The target was a T9SS type A sorting domain-containing protein from Pricia.

Target sequence: MRIFYFSLFLLLTFTLTAQEPADFLNGRKLGTSEVKLYPNPTFGGVVNILTQANADKEITVYDVFGEVVLKDQINGKTLDVSRLAPGVYVLQISEGQQTITRKLVVK

Starting minibinder sequence: SSSDLVTIIAIAQRLISLAEELKRRSEEGDEEDEEEELFSILVVGKRLRKLGEENGGDELVEAVAREVEEILAN

Folding the sequences together gives this model.
């Protein structure tokens, strides 16, 4: 988290000296971080991970103790979670250069 | 030892506090802000499990895990 503070501070100082990057950024960032995970909660089976790129994804699922309980590579949006017991999990979704973390509840 | 037990309880309390904070953020609908708490839960949870294994606290660790899951399963 300390690196994020330094990056934010540097961005603030950079934007005070250059206006073209601000105009350039307004249209490009709007949809890049939007990820939908559904159904959540799930009763097992398949969950959908919808991203704007819909590219190949590497999925790592952790329990609340940081143990990997499922690791899969998918070439679309569907992840098979039928092996997961009821509980709460942390999904780490890697697609291209982007890594996204979400909570999954299995009932 | 008693100092190890105090440490395990403190880490357990921190994990429960993180779960309660994550639940509150989920109710506000801000999934991007949840990532920091999720990472913290994994780090603290892993440390709690390791300390439980080293000190014979498996029952306490499992009880804490159930509480965390109960908080977050809403």
């Amino acid at each position: 988290m300390r690196i994020f503070y330094f990056s934010l501070f540097l961005l603030l100082t950079f934007t005070l000296t250059a206006q073209e990057p601000a105009d350039f950024l307004n249209g490009r960032k709007l949809g890049t971080s939007e990820v939908k995970l559904y159904p959540n909660p799930t009763f097992g089976g398949v969950v959908n991970i919808l991203t704007q790129a819909n590219a190949d994804k590497e999925i790592t699922v952790y329990d609340v103790f940081g143990e990997v309980v499922l690791k899969d590579q998918i070439n679309g949006k569907t992840l098979d979670v039928s092996r997961l017991a009821p509980g709460v999990y942390v999904l780490q979704i890697s697609e291209g250069q982007q890594t996204i973390t979400r909570k999954l509840v299995v009932k | 030892s008693s100092s190890d037990l105090v440490t395990i309880i403190a880490i357990a309390q921190r994990l429960i506090s993180l779960a309660e904070e994550l639940k509150r953020r989920s109710e506000e609908g801000d999934e991007e802000d949840e990532e920091e708490e999720l990472f913290s839960i994994l780090v603290v949870g892993k440390r709690l499990r390791k300390l439980g294994e080293e000190n014979g606290g498996d029952e306490l660790v499992e009880a804490v895990a159930r509480e965390v899951e109960e908080i977050l399963a809403n």

All structures and binding effects described here were computed, and none was measured.

## Design 1: S26W and E35Q

With S26W and E35Q, predicted binding was weaker than for the starting design, which served as the first template. The binder's Glu35, in helix 2, had hydrogen-bonded to the backbone of target Thr101 and formed a salt bridge with target Arg102. Neutral Gln35 kept only the former bond. Trp26, in helix 1, rested against target Lys103, while binder Glu31 lost its packing with Arg102. The missing charge was a plausible cause, although neither substitution was isolated.

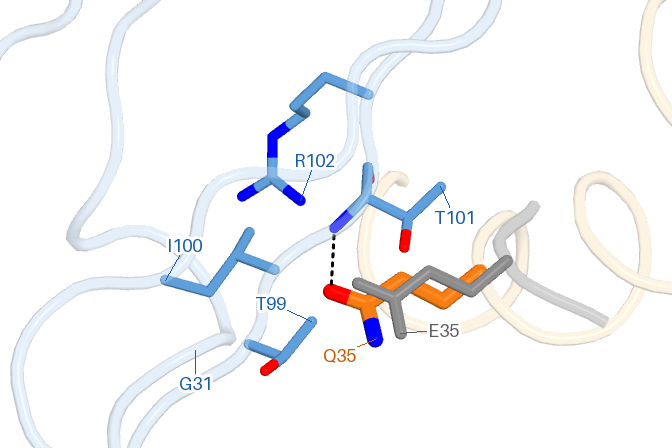
E35Q near target Ile100, Thr101 and Arg102, with the old side chain gray, the new one orange and target residues blue. Each close-up shows one of several predicted models, with close polar atoms joined by dashes; some don't hold up in repeat predictions, and the text doesn't count them.

## Design 2: D33R, R49K and A73N

D33R, R49K and A73N were predicted to be harmless, bringing no clear gain, and the template stayed. Binder position 33 made no lasting target contact, and position 73 remained peripheral. In helix 2, Lys49 lay against target Phe65 as arginine had, but lost the salt bridge to target Glu67, suggesting that this bridge was dispensable.

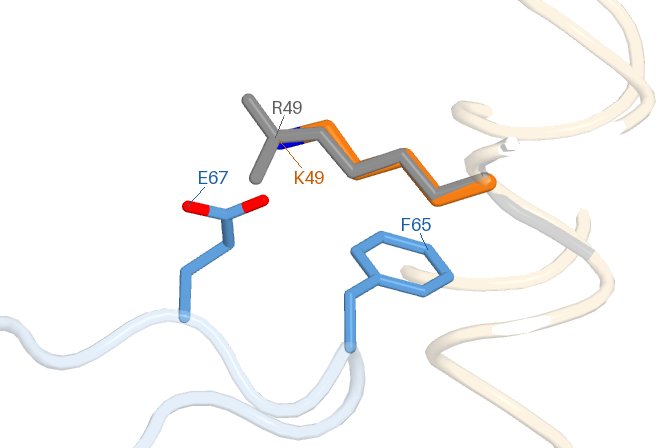
R49K beside target Phe65 and Glu67, with the old binder overlaid on the new pose.

## Design 3: S26Q, E32H and R49W

The design carrying S26Q, E32H and R49W scored below the template. The binder's Gln26 gained a hydrogen bond to target Lys103, and His32 only grazed the target. Trp49 still met target Phe65 but gave up Glu67, and binder Glu31 lost its packing with target Arg102. Design 2 had tolerated similar losses, so the contacts left this decline unexplained.

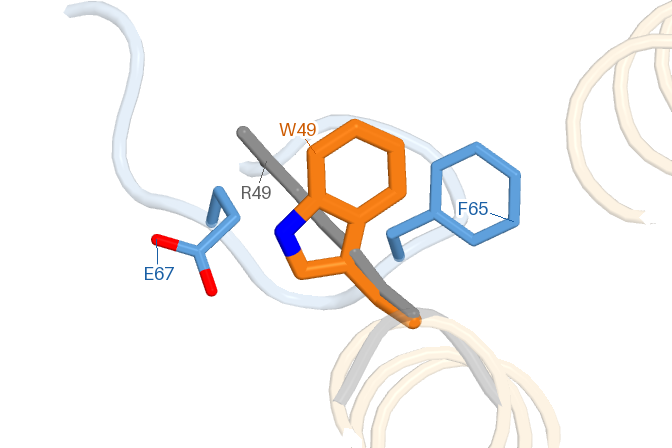
R49W beside target Phe65 and Glu67, with the old binder overlaid on the new pose.

## Design 4: F39Q, I41T and A73L

Predicted affinity decreased with F39Q, I41T and A73L. The binder's Gln39 touched target Thr101, as phenylalanine had, and added a hydrogen bond. Thr41, like isoleucine, only brushed target Val64. In helix 3, Leu73 reached target Val88 while binder Glu69 lost it. Making helix 2 less hydrophobic may have cost more than the new contacts returned.

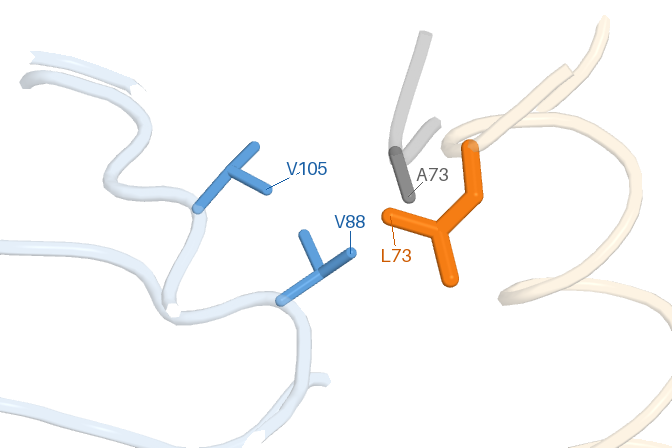
A73L near target Val88 and Val105.

## Design 5: E31D, R49L and E69M

Together, E31D, R49L and E69M were predicted to destabilize the complex. The binder's Glu31, in helix 2, had lain against target Arg102 and formed a salt bridge with it, whereas Asp31 held no contact. Leu49 touched target Phe65 and Glu67 without pairing charges. Met69 extended from target Val88 to Pro86 and Gly87, but this broader contact did not rescue the design.

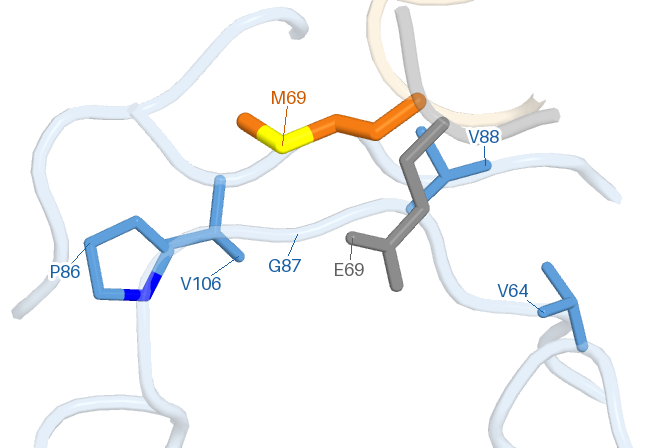
E69M near target Pro86, Gly87 and Val88.

## Design 6: E69D, L72T and A73V

E69D, L72T and A73V, all in helix 3, made predicted binding much weaker. The binder's Leu72 had covered target Val88 and hydrogen-bonded through its backbone to target Lys103; Thr72 retained only the Val88 contact. Asp69 bonded to the Val88 backbone, and Val73 reached target Gly87, Val105 and Lys107. Aspartate, threonine and valine all favor helices less than the residues they replaced, which may have outweighed these gains.

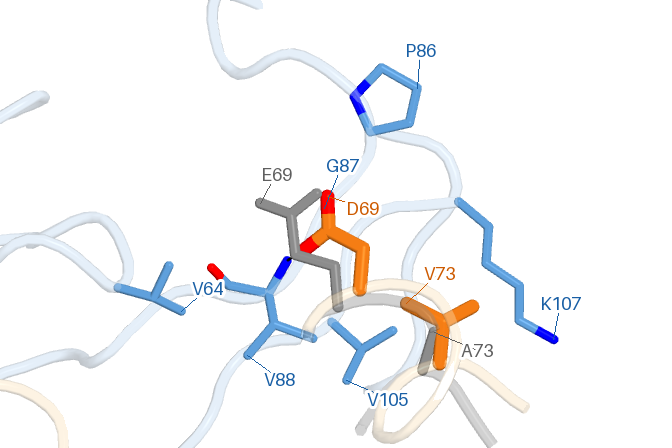
A73V and E69D near target Gly87, Val88, Val105 and Lys107.

## Design 7: E31D

On its own, E31D was predicted to be harmful. The binder's Asp31 again lost both the packing and the salt bridge with target Arg102. Aspartate has the charge of glutamate but is one methylene shorter, so reach probably mattered. This substitution could also have accounted for the decline in Design 5.

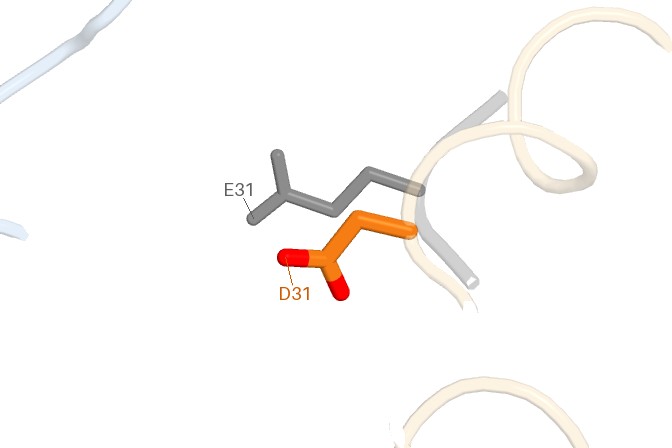
E31D, with the old binder overlaid on the new pose and no target residue close enough to draw.

## Design 8: S26V and L48M

The pair S26V and L48M scored far below the template. The binder's Val26 skimmed target Lys103 as serine had, and Met48 lost leucine's faint contact with target Phe65. Binder Leu15 now met Phe65, while Glu31 lost its packing with target Arg102. These small differences did not explain so large a drop.

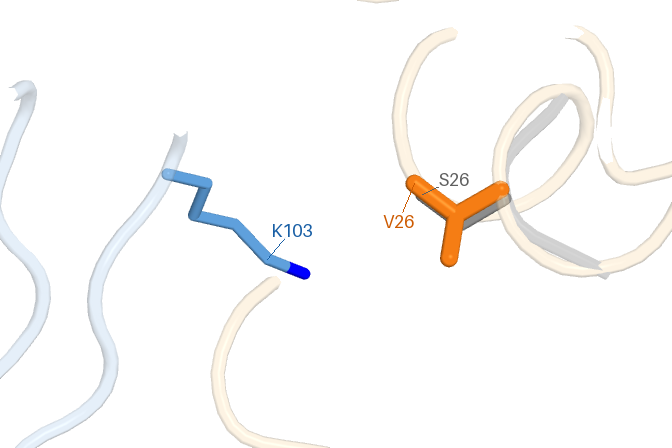
S26V near target Lys103, with the old binder overlaid on the new pose.

## Design 9: E35T and E69D

Predicted affinity decreased sharply with E35T and E69D. The binder's Thr35 hardly reached target Thr101, losing both the backbone hydrogen bond and the salt bridge to Arg102. Asp69 touched target Gly87 instead of Val88. The binder also moved, and its Glu31 let go of Arg102, so shortening these glutamates appeared to disturb the wider interface.

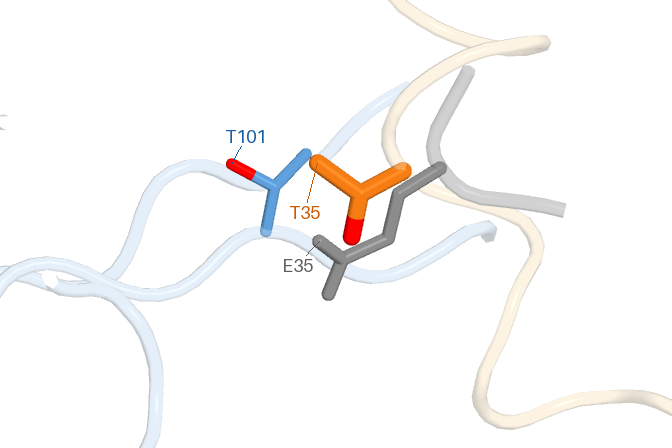
E35T near target Thr101, with the old binder overlaid on the new pose.

## Design 10: E35D and L42D

E35D with L42D was predicted to be very harmful. No reliable binding arrangement emerged, leaving only the old contacts to interpret. The binder's Leu42, in helix 2, had sat against target Tyr62, Gly66 and Val90, a largely nonpolar patch where burying a carboxylate would be costly. Asp35 may also have been too short to bridge target Thr101 and Arg102.

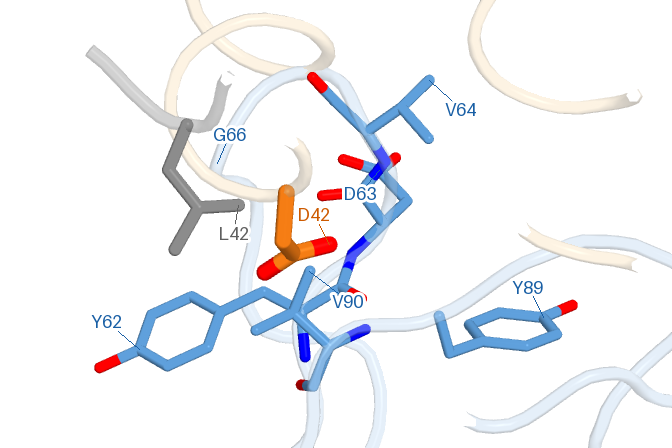
L42D near target Tyr62, Gly66 and Val90, with the variant overlaid on the template's pose.

## Design 11: E35R, F39W and R49L

With E35R, F39W and R49L, predicted binding was far weaker, and the binder could not be placed with confidence. Its Arg35 would have brought a positive charge toward target Arg102, the former partner of glutamate. Trp39 added bulk where phenylalanine had met target Thr101, and Leu49 could not pair with target Glu67. Repulsion and crowding were both possible causes.

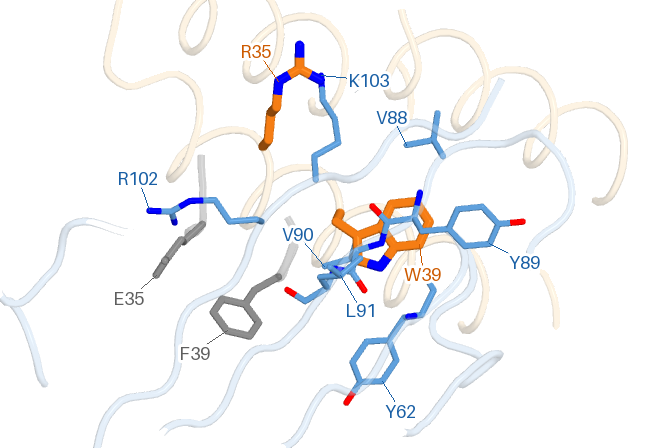
F39W and E35R near target Val90, Arg102 and Lys103, with the variant overlaid on the template's pose.

## Design 12: E31M

The single substitution E31M scored below the template. The binder's Met31 still lay along target Arg102, but the salt bridge was gone and the binder changed position. Aspartate had offered charge without length, and methionine offered length without charge. The comparison suggested that this site needed both.

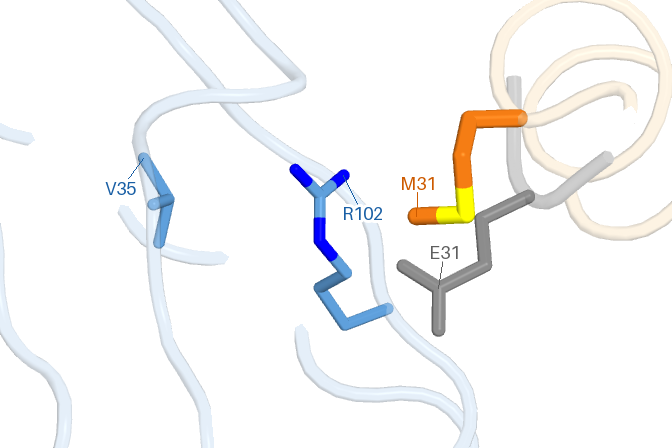
E31M near target Val35 and Arg102.

## Design 13: L38W and K46Q

L38W and K46Q were predicted to destabilize the complex severely, and the modelled placement became uncertain. The binder's Leu38, in helix 2, had nestled among target Val90, Thr101, Arg102 and Lys103, whereas Lys46 had only grazed target Phe65. An indole too large for the leucine's site was the likelier explanation, though it was not tested alone.

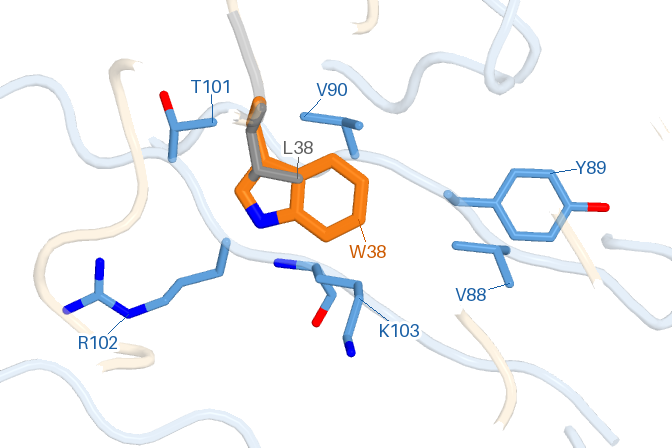
L38W near target Val90, Thr101, Arg102 and Lys103, with the variant overlaid on the template's pose.

## Design 14: G45A, R49E and V68A

Predicted affinity decreased greatly with G45A, R49E and V68A, and no dependable model of the complex resulted. All three binder positions had faced the target loop around Val64 and Phe65. Ala45 may have crowded that loop, Glu49 may have repelled target Glu67, and Ala68 offered less surface to cover Val64. Their contributions could not be separated.

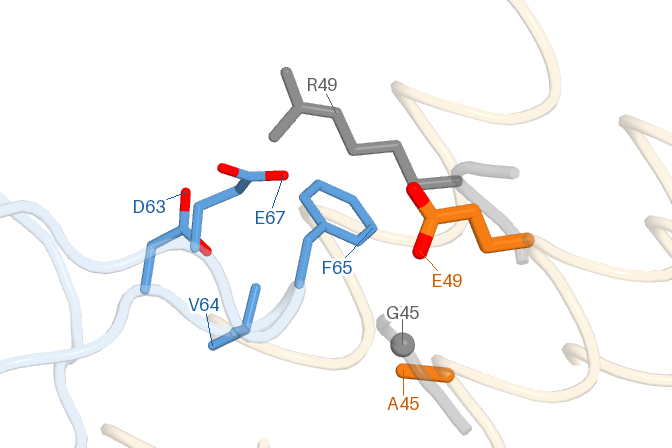
R49E and G45A near target Val64, Phe65 and Glu67, with the variant overlaid on the template's pose.

## Design 15: K46R

K46R was predicted to be helpful, and this design became the template. In helix 2, the binder's Lys46 had made only faint contact with target Phe65. Arg46 lay against target Gly66 and hydrogen-bonded to its backbone, while the main chains of Arg46 and Phe65 also bonded. Arginine's broad guanidinium group suits exposed carbonyl oxygens and probably helped secure the loop.

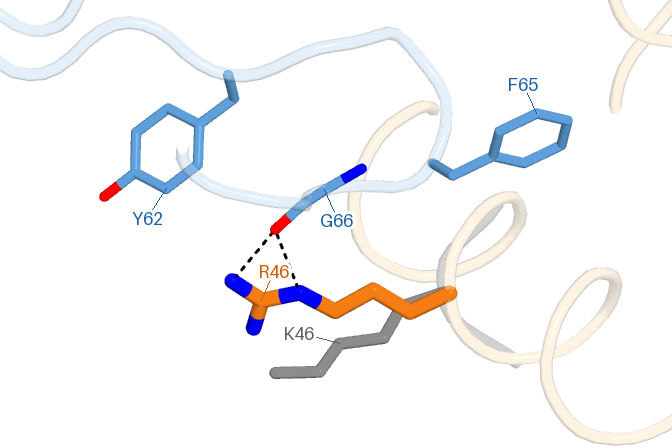
K46R near target Tyr62, Phe65 and Gly66.

## Design 16: S26L, R49K and A65E

Adding S26L, R49K and A65E made predicted binding stronger, and all three entered the template. Local contacts changed little: the binder's Leu26 skimmed target Lys103, Lys49 kept target Phe65 and the Glu67 salt bridge, and binder Glu65 touched Phe65 as alanine had. Elsewhere, binder Glu34 bonded to the Lys103 backbone and Phe39 met target Phe24, while Glu35 lost its bridge to target Arg102 and altered its bond to Thr101. The gain could not be assigned to one substitution.

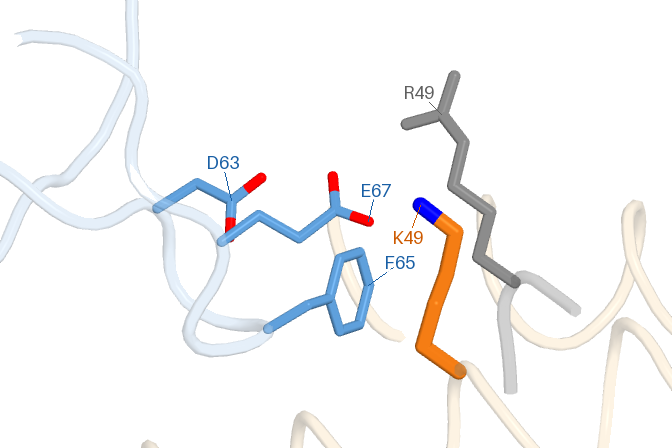
R49K near target Asp63, Phe65 and Glu67.

## Design 17: V43L and R46K

V43L and R46K left predicted affinity about the same and were not retained. The binder's Leu43 lost valine's contact with target Phe24. Lys46 kept the main-chain bond to target Phe65 but gave up arginine's contacts with target Asp23, Phe24 and Gly66. The contacts did not explain this tolerance, and arginine's earlier advantage may have depended on the surrounding sequence.

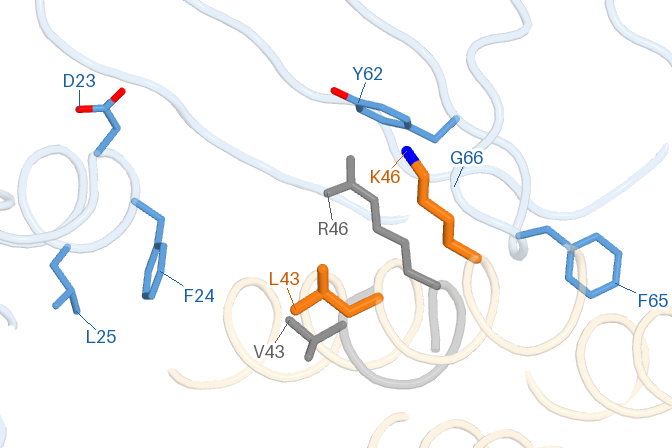
R46K and V43L near target Asp23, Phe24, Phe65 and Gly66.

## Design 18: L18I and A73Q

With L18I and A73Q, the design scored above the template and replaced it. Binder position 18, in helix 1, had no lasting target contact with either residue, and Gln73 only brushed target Pro41, Val88, Val105 and Lys107. However, binder Glu35 regained the target Thr101 backbone and the Arg102 salt bridge, and binder Ile41 settled against target Val64, although Glu69 left target Gly87. The benefit may therefore have been indirect.

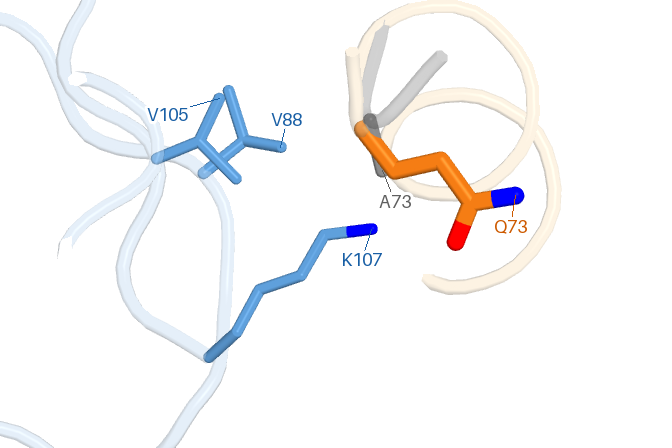
A73Q near target Val88, Val105 and Lys107, with the old binder overlaid on the new pose.

## What the predictions favored

Design 18 was the best overall. It carried L18I, S26L, K46R, R49K, A65E and A73Q, had a confidently modelled interface, and scored far above the starting design in predicted binding.

Final sequence: SSSDLVTIIAIAQRLISIAEELKRRLEEGDEEDEEEELFSILVVGRRLKKLGEENGGDELVEAVEREVEEILQN

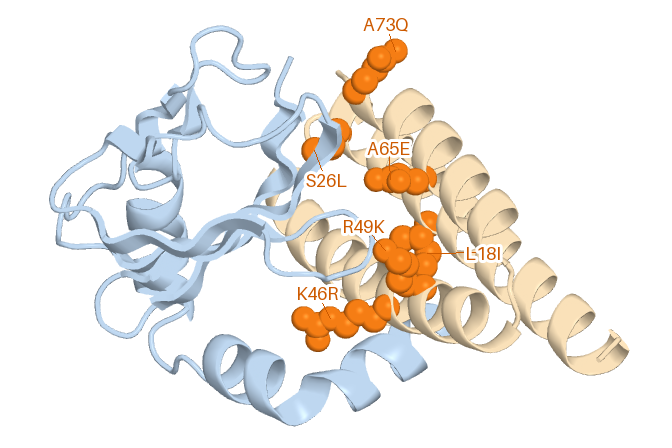
The final complex, with the target pale blue, the binder pale orange and side chains that differ from the start as orange spheres.

The predictions favored medium-sized hydrophobic side chains against the target's strands: binder Leu38 and Leu42 around Val90, Phe39 against Thr101, and Leu72 against Val88. The target's Val64 and Phe65 were covered by binder Ile41, Val61, Val68, Lys49 and Glu65. Arginine at binder position 46 bonded to that loop's backbone, although lysine was tolerated in a later template, and either basic residue served at 49.

Near target Thr101 and Arg102, the predictions favored long acidic side chains. Every design that replaced binder Glu35 scored lower, always with other substitutions present. Glu31 outperformed aspartate and methionine in the starting template, though in the final complex Glu34 and Glu35 engaged Arg102 instead.

The changes to avoid, mostly inferred from combined substitutions, were shortening these glutamates or removing their charge, placing charge at binder position 42 or bulk at 38, putting an acid opposite target Glu67, and introducing poor helix formers together near the end of helix 3. Extra contacts alone did not ensure stronger predicted binding.